# Nanobody substitutions against a Chloroflexota DUF4062 protein

The target was a DUF4062 domain-containing protein from Chloroflexota.

Target sequence: MPPIRLYVSSSPELAPEREALGRAVASLPVSIGWEIHHTPAPGEPVGEVLPFVASCDLYVAILGADFAAPMGSEWQRAMEGERYVLAFYREGLHSPSAQWVLQQRQVEWEPFTSVGDLEGLLVRRLARVLLDRGERLGLHLEDVEGLLALLAEEGERPDEPDRRRGAGRSGVILGREGPAR

Starting nanobody, numbered sequentially along the chain: QVQLVESGGGSVQAGGSLRLSCAASGSISSFQNMAWFRQAPGKGREGVAVIFEGTGRTDAVKGRFTISQDNAKNTLYLQMNSLKPEDTAMYYCAAIPKGDNIIISLGPEYYDYWGQGTQVTVSS

Here is the predicted structure of the unmutated complex.
Amino acid sequence: MPPIRLYVSSSPELAPEREALGRAVASLPVSIGWEIHHTPAPGEPVGEVLPFVASCDLYVAILGADFAAPMGSEWQRAMEGERYVLAFYREGLHSPSAQWVLQQRQVEWEPFTSVGDLEGLLVRRLARVLLDRGERLGLHLEDVEGLLALLAEEGERPDEPDRRRGAGRSGVILGREGPAR
Amino acid sequence: QVQLVESGGGSVQAGGSLRLSCAASGSISSFQNMAWFRQAPGKGREGVAVIFEGTGRTDAVKGRFTISQDNAKNTLYLQMNSLKPEDTAMYYCAAIPKGDNIIISLGPEYYDYWGQGTQVTVSS
């Protein structure tokens, strides 16, 4: 069974968040393998990763304070390739470019406050993506049962509307009238 | 030149427990991830559990086995509970070196470093 190809776009200072993604993936109760590529180190060319971005099964954007180079090239390639996107932003101060990206609402951006918070979100959102796309990704029945049990344990309700599924709108609660960032 | 050495195998009655250890000659923090595999007679190597940065999953054993690591002791563990005769196999420790990309898989083809194995025999 071929591995799931995942690309994670993030700036270099978010290494702990990228590691949280790896842990989230490792915790999922599925037999499928994962091949995870990420934004190159500073000074490394982005062009060598763009073919992977164009064809990945899942694109994960993790935004800190800034939407820094080369994230724009990665983003453009993922949008052009109509990749499936999960998008997360760290609460706090955002540069004008990060604010602009968040305000475009090309995808549903989900806030997080800490690496641990993000890890929990990633487990739930990855489990939902796998359930939604499982036949295409080659999941077995045992994988599906494990993912459903995981989501029930994490507090997901079985009868909630489809808005809890993958990209687009998820259960993100922004919930504060008039706060500044 | 990293070497992996398994220990803790042996014979146990069904329902018993064993804890396997894998000692690394270099720091286990130099590996991207580590895993346990097993091979029963006449069968191929089967992935049992994989660990990435302290987080592990198990695949073949429905929560009876737990993978863990102790970086201070430079050791990977497999705690095996509720053992069954079908768990009888040679158990191997394996590792992937750190690289640019992250591979989280129980496919044996991804693993560069292997121990020589430790036998586990479960009698009824």

Every structure and effect described here came from computational prediction rather than measurement.

## p.Phe52Ser/p.Arg57Tyr/p.Asn101Ile/p.Ile102Tyr

When these substitutions entered the binder, predicted binding weakened sharply. In CDR2, Phe52 had rested on target Gly22 and Arg23, while Arg57 hydrogen-bonded to the target's Val30 backbone. In CDR3, Asn101 had hydrogen-bonded to target His37, and Ile102 had paired backbones with target Ile36. The mutant could not be placed reliably, so we could not assign blame.

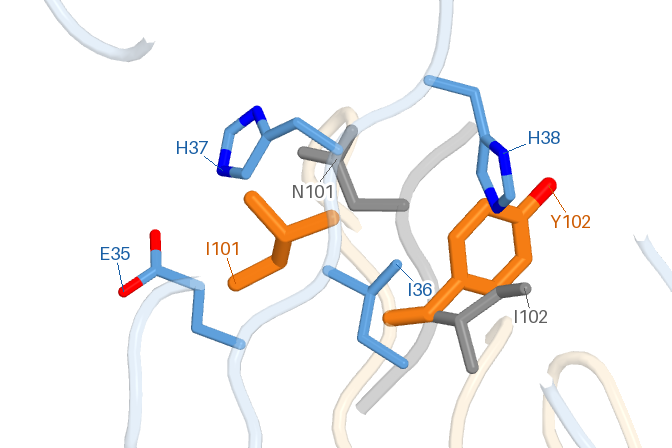
Binder p.Ile102Tyr and p.Asn101Ile near target Ile36 and His37, with old side chains gray, new ones orange and target residues blue. Throughout, dashed lines are the polar contacts of just the one model drawn; a bond that most other predictions lack is treated as absent in the text.

## p.Glu53Thr/p.Asp59Leu/p.Ile102Leu/p.Tyr110Trp

The modelled effect on target engagement was a large reduction relative to the parent sequence, still the starting design. Binder Glu53 had formed a salt bridge with target Arg23, Asp59 had leaned on target Ser31, and Tyr110 had grazed target Pro3. Threonine could not keep that charge pair, but without a dependable pose the cause stayed open.

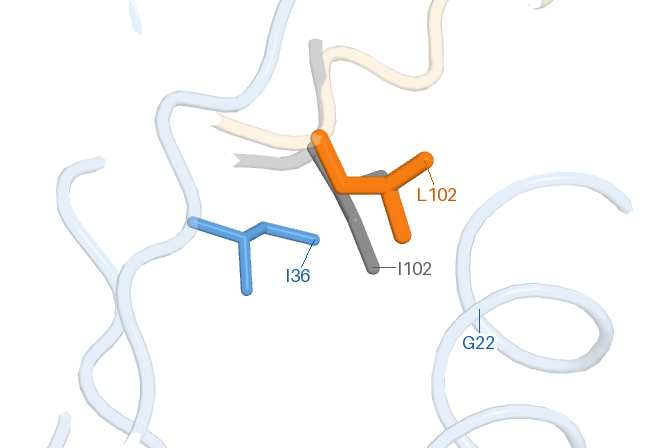
Binder p.Ile102Leu beside target Gly22 and Ile36.

## p.Arg57Asn/p.Ser105Met

For this pair, predicted binding was lower. The shorter Asn57 hydrogen-bonded to the target backbone at Leu28 instead of Val30. Binder Ser105 had only brushed target Gly33, whereas methionine packed against target Pro3 and Trp34. However, the pose moved, and binder Ile103 left target Glu35. The added packing apparently did not repay that rearrangement.

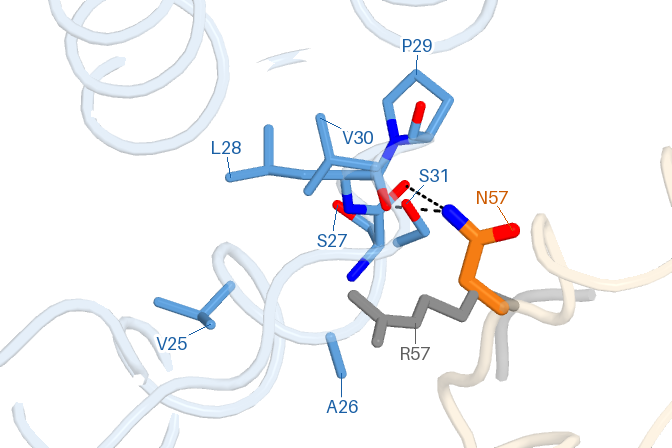
Binder p.Arg57Asn beside target Leu28 and Val30.

## p.Asn101Pro/p.Ile102Leu

Introduced together, these substitutions gave a greatly improved predicted affinity. Pro101 gave up asparagine's hydrogen bond but lay against both Glu35 and His37 of the target. Leu102 kept the packing and backbone bond to target Ile36, and binder Asp100 gained a hydrogen bond to target His38.

Proline restricts backbone motion, so it may have braced CDR3 against this target strand, though neither substitution was tested alone. This mutant became the parent sequence.

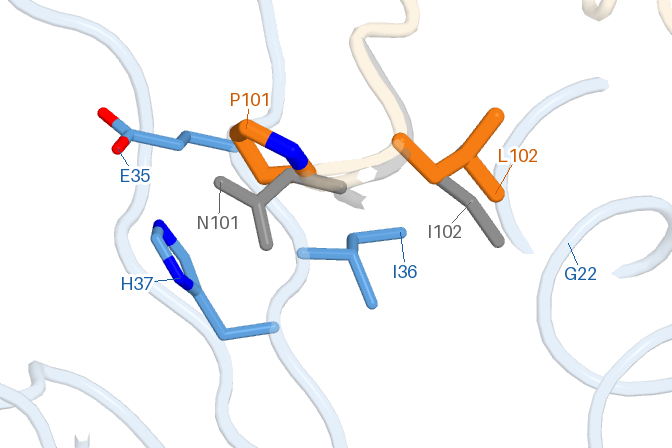
Binder p.Ile102Leu and p.Asn101Pro along target Glu35, Ile36 and His37.

## p.Asp59Asn/p.Pro101Leu/p.Leu102Met/p.Ile104Phe

With these changes, binding was predicted to weaken greatly, and no trustworthy pose emerged. Binder Ile104 had packed against Gly22, Val25 and Ala26 of the target helix while bonding backbone to backbone with target Trp34. Phenylalanine may have been too bulky there, but the binder had also lost its proline and changed at positions 59 and 102.

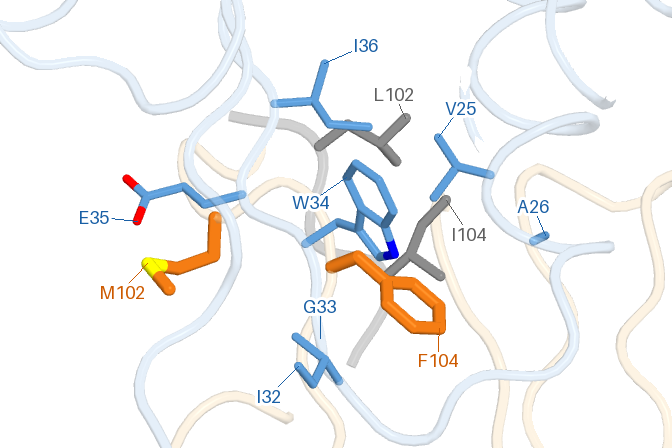
Binder p.Ile104Phe and p.Leu102Met near target Val25, Trp34 and Ile36, with the mutant laid onto the earlier design's pose.

## p.Phe52Pro/p.Thr55Ile/p.Leu102Ile/p.Ile103Thr

Computed target engagement fell far below that of the parent sequence. Binder Thr55 had sat against target Arg23, Ala26 and Ser27, and Ile103 against target Glu35. Removing the Phe52 ring plausibly cost packing on the helix, although the mutant's placement was too uncertain to show this.

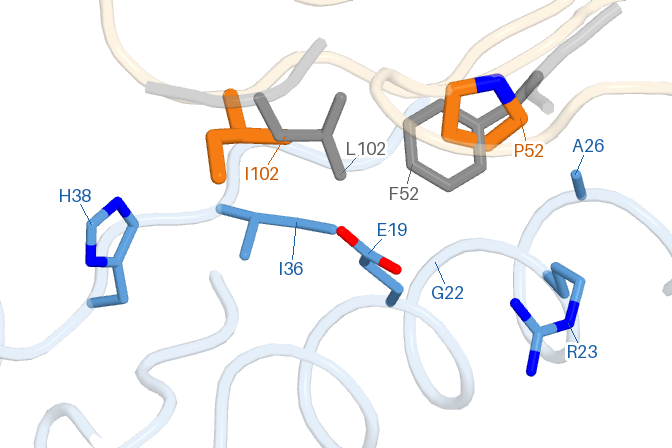
Binder p.Leu102Ile and p.Phe52Pro near target Gly22, Arg23 and Ile36.

## p.Phe52Leu/p.Gly56Asn/p.Pro101Asp/p.Leu102Arg

For this mutant, predicted binding was much lower, again without a reliable pose. Binder Gly56 had only skimmed target Ala26. Aspartate brought negative charge to a position that had touched target Glu35, and arginine put charge where leucine had met the nonpolar target Ile36. Either could have hurt, as could the CDR2 changes.

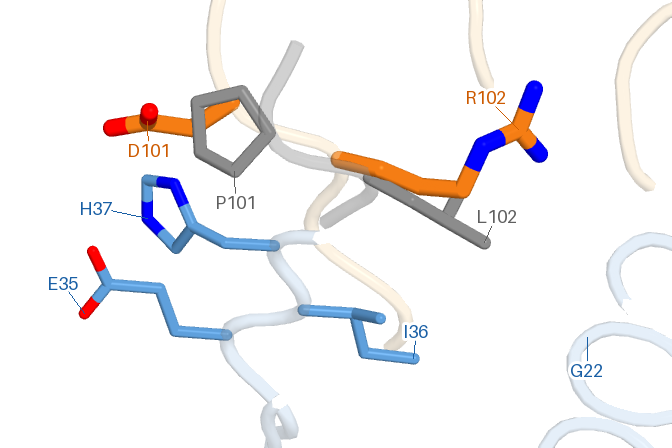
Binder p.Leu102Arg and p.Pro101Asp near target Glu35, Ile36 and His37.

## p.Glu53Gly/p.Thr55Val/p.Ile103Tyr/p.Ser105Thr

These substitutions gave an improved predicted affinity. Binder Glu53 had paired with target Arg23 but also sat near the like-charged target Glu19. Glycine removed both the attraction and the repulsion, which suggested that the salt bridge was dispensable.

Val55 kept threonine's helix contacts, Tyr103 still lay on target Glu35, and Thr105 remained peripheral. Binder Arg57 gained a hydrogen bond to the target's Ile32 backbone. We could not divide the credit, and all four substitutions entered the parent sequence.

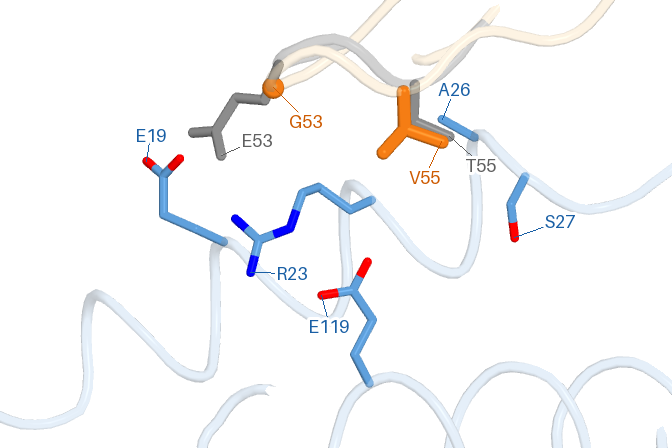
Binder p.Thr55Val and p.Glu53Gly beside target Glu19, Arg23, Ala26 and Ser27.

## p.Asn33Thr/p.Gly53Ser

When this pair was introduced, predicted binding improved. Where glycine had scarcely reached target Arg23, Ser53 packed against and hydrogen-bonded to both target Glu19 and Arg23. A small, neutral hydroxyl can donate and accept hydrogen bonds, which probably suited these oppositely charged neighbours.

Binder position 33, in CDR1, made no lasting target contact before or after, though an indirect contribution remained possible. Both substitutions were carried forward.

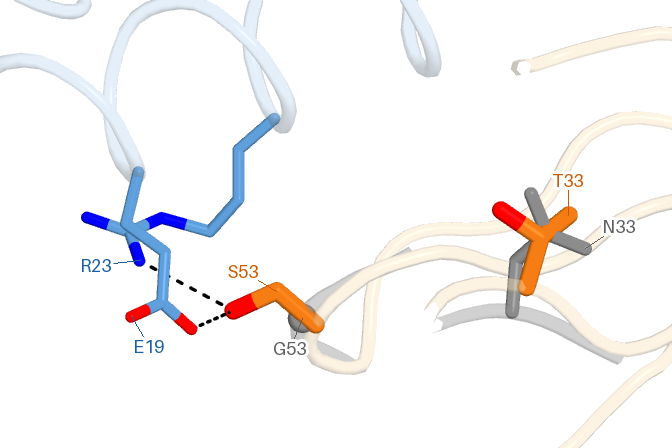
Binder p.Gly53Ser and p.Asn33Thr, shown with target Glu19 and Arg23.

## p.Ser53Val/p.Leu102Tyr

The modelled effect here was a large drop in engagement. Valine lacked serine's hydroxyl and made no steady target contact. Tyr102 retained the backbone bond to target Ile36 but lost leucine's packing. The pose shifted, and binder Val55 came away from target Arg23, Ala26 and Ser27. Preserving a backbone bond was evidently not enough.

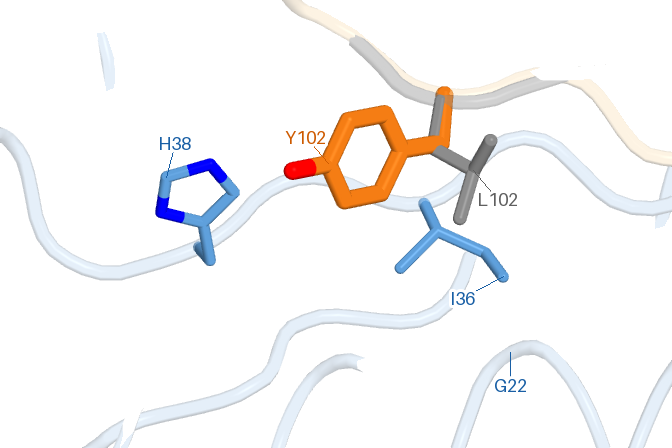
Binder p.Leu102Tyr near target Gly22, Ile36 and His38.

## p.Ser53Glu/p.Val55Tyr

For this pair, predicted binding was lower. Glu53 neither kept serine's hydrogen bonds nor recovered its original salt bridge. Tyr55 touched the same target residues as valine, but binder Phe52 lost contact with target Glu19 and Arg23, and Leu102 lost its packing on target Ile36. The larger side chains may have disturbed the fit.

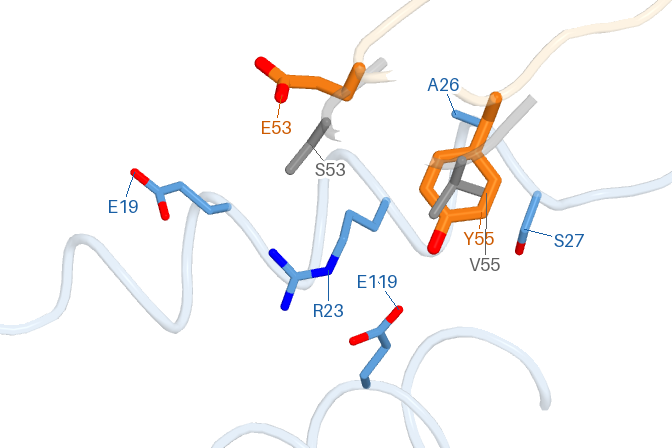
Binder p.Val55Tyr and p.Ser53Glu beside target Glu19, Arg23, Ala26 and Ser27.

## p.Phe52Trp/p.Ser53Pro/p.Gly56Asn/p.Pro101Asn

This combination severely compromised predicted affinity and left the pose unresolved. It enlarged the binder ring that had covered target Glu19, Gly22 and Arg23, removed the neighbouring hydroxyl, replaced a flexible glycine and undid Pro101. Even an aromatic replacement at position 52 did not preserve the interface in this company.

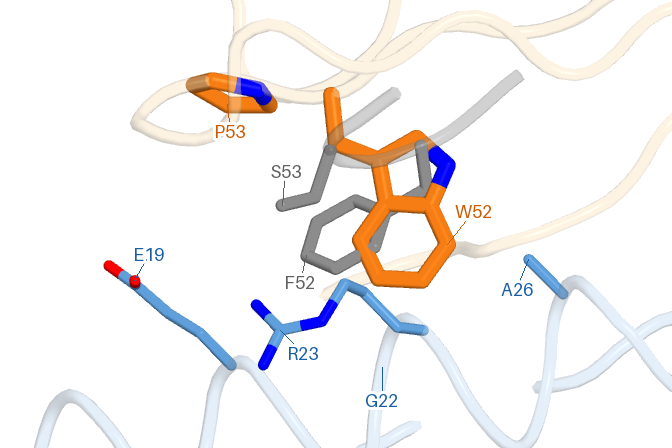
Binder p.Phe52Trp and p.Ser53Pro near target Glu19, Gly22 and Arg23.

## p.Leu102Ile/p.Tyr103Trp

With these substitutions, binding was predicted to weaken markedly. Trp103 left target Glu35, took over the backbone bond to target Ile36, and reached target Arg18 and His38, hydrogen-bonding to the latter. Ile102 moved onto target His37. Meanwhile, binder Asp100 lost target His38, and Ser53 lost its packing on target Glu19. CDR3 seemed to have slipped along the strand, trading established contacts for new ones.

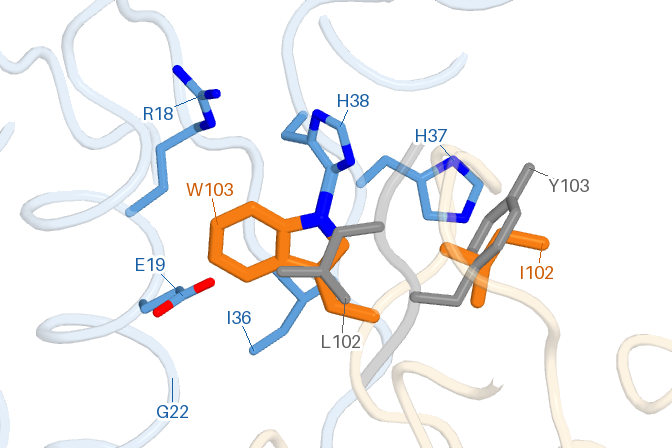
Binder p.Tyr103Trp and p.Leu102Ile near target Arg18, Ile36, His37 and His38, with the old binder laid onto the new pose.

## p.Tyr103His/p.Thr105Ile

Computed engagement was comparable to that of the parent sequence. His103 lay on target Glu35 as tyrosine had. Ile105 packed against target Pro3 and Gly33, where threonine had only grazed target Gly33 and Trp34. These positions appeared to allow some variety, but the parent sequence was retained.

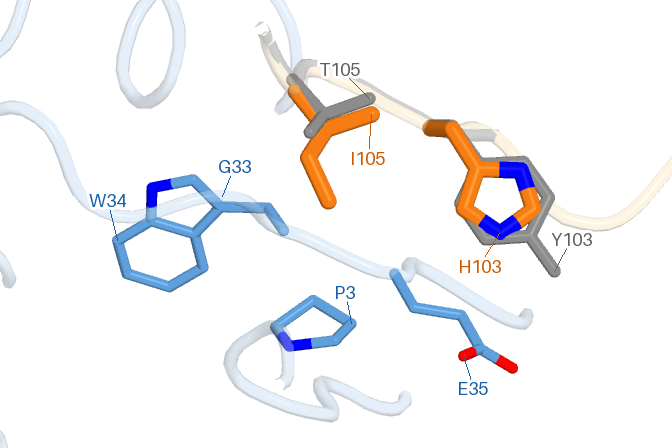
Binder p.Thr105Ile and p.Tyr103His beside target Pro3, Gly33 and Glu35.

## p.Phe52Ile/p.Leu102Phe/p.Tyr103His/p.Thr105Val

For this mutant, predicted binding was far lower, with no credible pose. His103 had just been tolerated, and Val105 resembled threonine in shape. Suspicion therefore fell on losing the Phe52 ring from the target helix or crowding target Ile36 with Phe102, though neither was isolated.

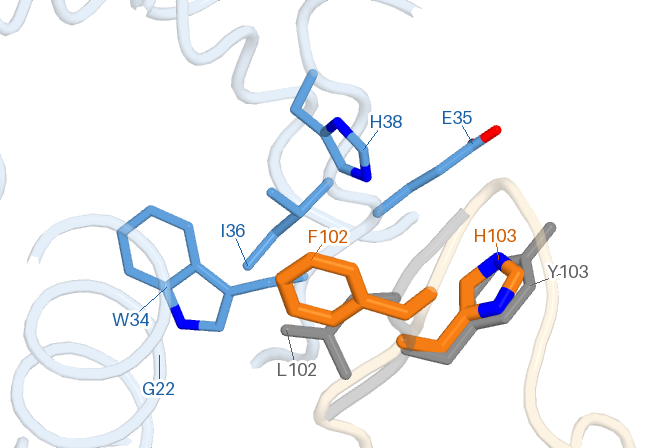
Binder p.Leu102Phe and p.Tyr103His near target Glu35 and Ile36.

## p.Val55Glu/p.Asp100Arg

Introduced into the binder, this pair compromised predicted affinity. Glu55 still touched target Arg23 and Ser27, but it lost target Ala26 and approached the like-charged target Glu119. Arg100 stayed on target His38, hydrogen-bonding to its backbone, and added a salt bridge to target Glu44. Repulsion and lost packing at position 55 may have outweighed that gain.

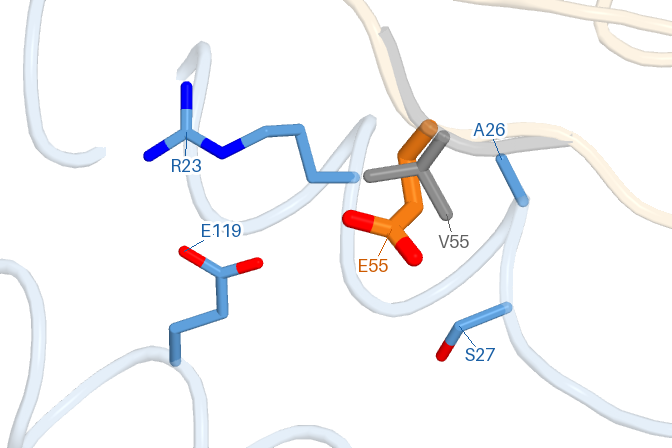
Binder p.Val55Glu near target Arg23, Ala26, Ser27 and Glu119.

## What this target wanted from a binder

The best design carried p.Asn33Thr/p.Glu53Ser/p.Thr55Val/p.Asn101Pro/p.Ile102Leu/p.Ile103Tyr/p.Ser105Thr. It was predicted to bind far better than the starting nanobody, through a confidently modelled interface.

Its sequence was: QVQLVESGGGSVQAGGSLRLSCAASGSISSFQTMAWFRQAPGKGREGVAVIFSGVGRTDAVKGRFTISQDNAKNTLYLQMNSLKPEDTAMYYCAAIPKGDPLYITLGPEYYDYWGQGTQVTVSS

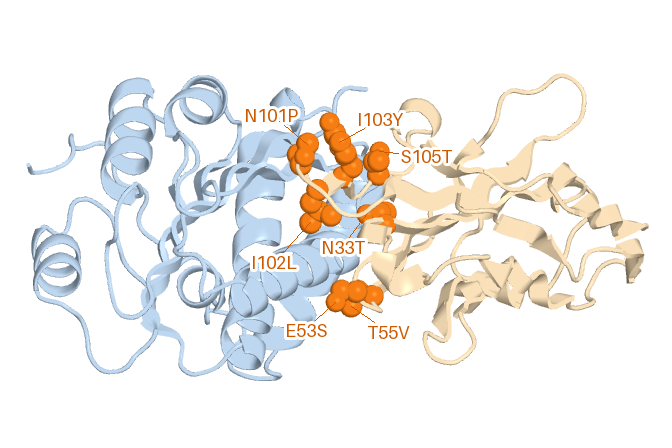
The whole final complex, with the target pale blue, the binder pale orange and side chains that differ from the start as orange spheres.

In CDR2, the predictions favored Phe52 against the target helix, a small hydroxyl at 53 bridging target Glu19 and Arg23, and a compact, uncharged valine at 55 beside target Ala26. Arg57 reached the target backbone at Val30 and Ile32.

In CDR3, they favored Asp100 at target His38, followed by a rigid Pro101. The aliphatic Leu102 and Ile104 combined packing with backbone bonds to target Ile36 and Trp34, respectively. Position 103 accepted tyrosine or histidine against target Glu35, and position 105 accepted threonine or isoleucine.

The predictions discouraged replacing Phe52, putting glutamate at 53 or 55, and placing aromatic or charged side chains at 102, tryptophan at 103 or phenylalanine at 104. Each warning came from combined substitutions and remained an inference. Overall, the favored binder kept CDR2 seated on the helix and CDR3 aligned with the strand, and new contacts gained at the expense of that arrangement did not pay.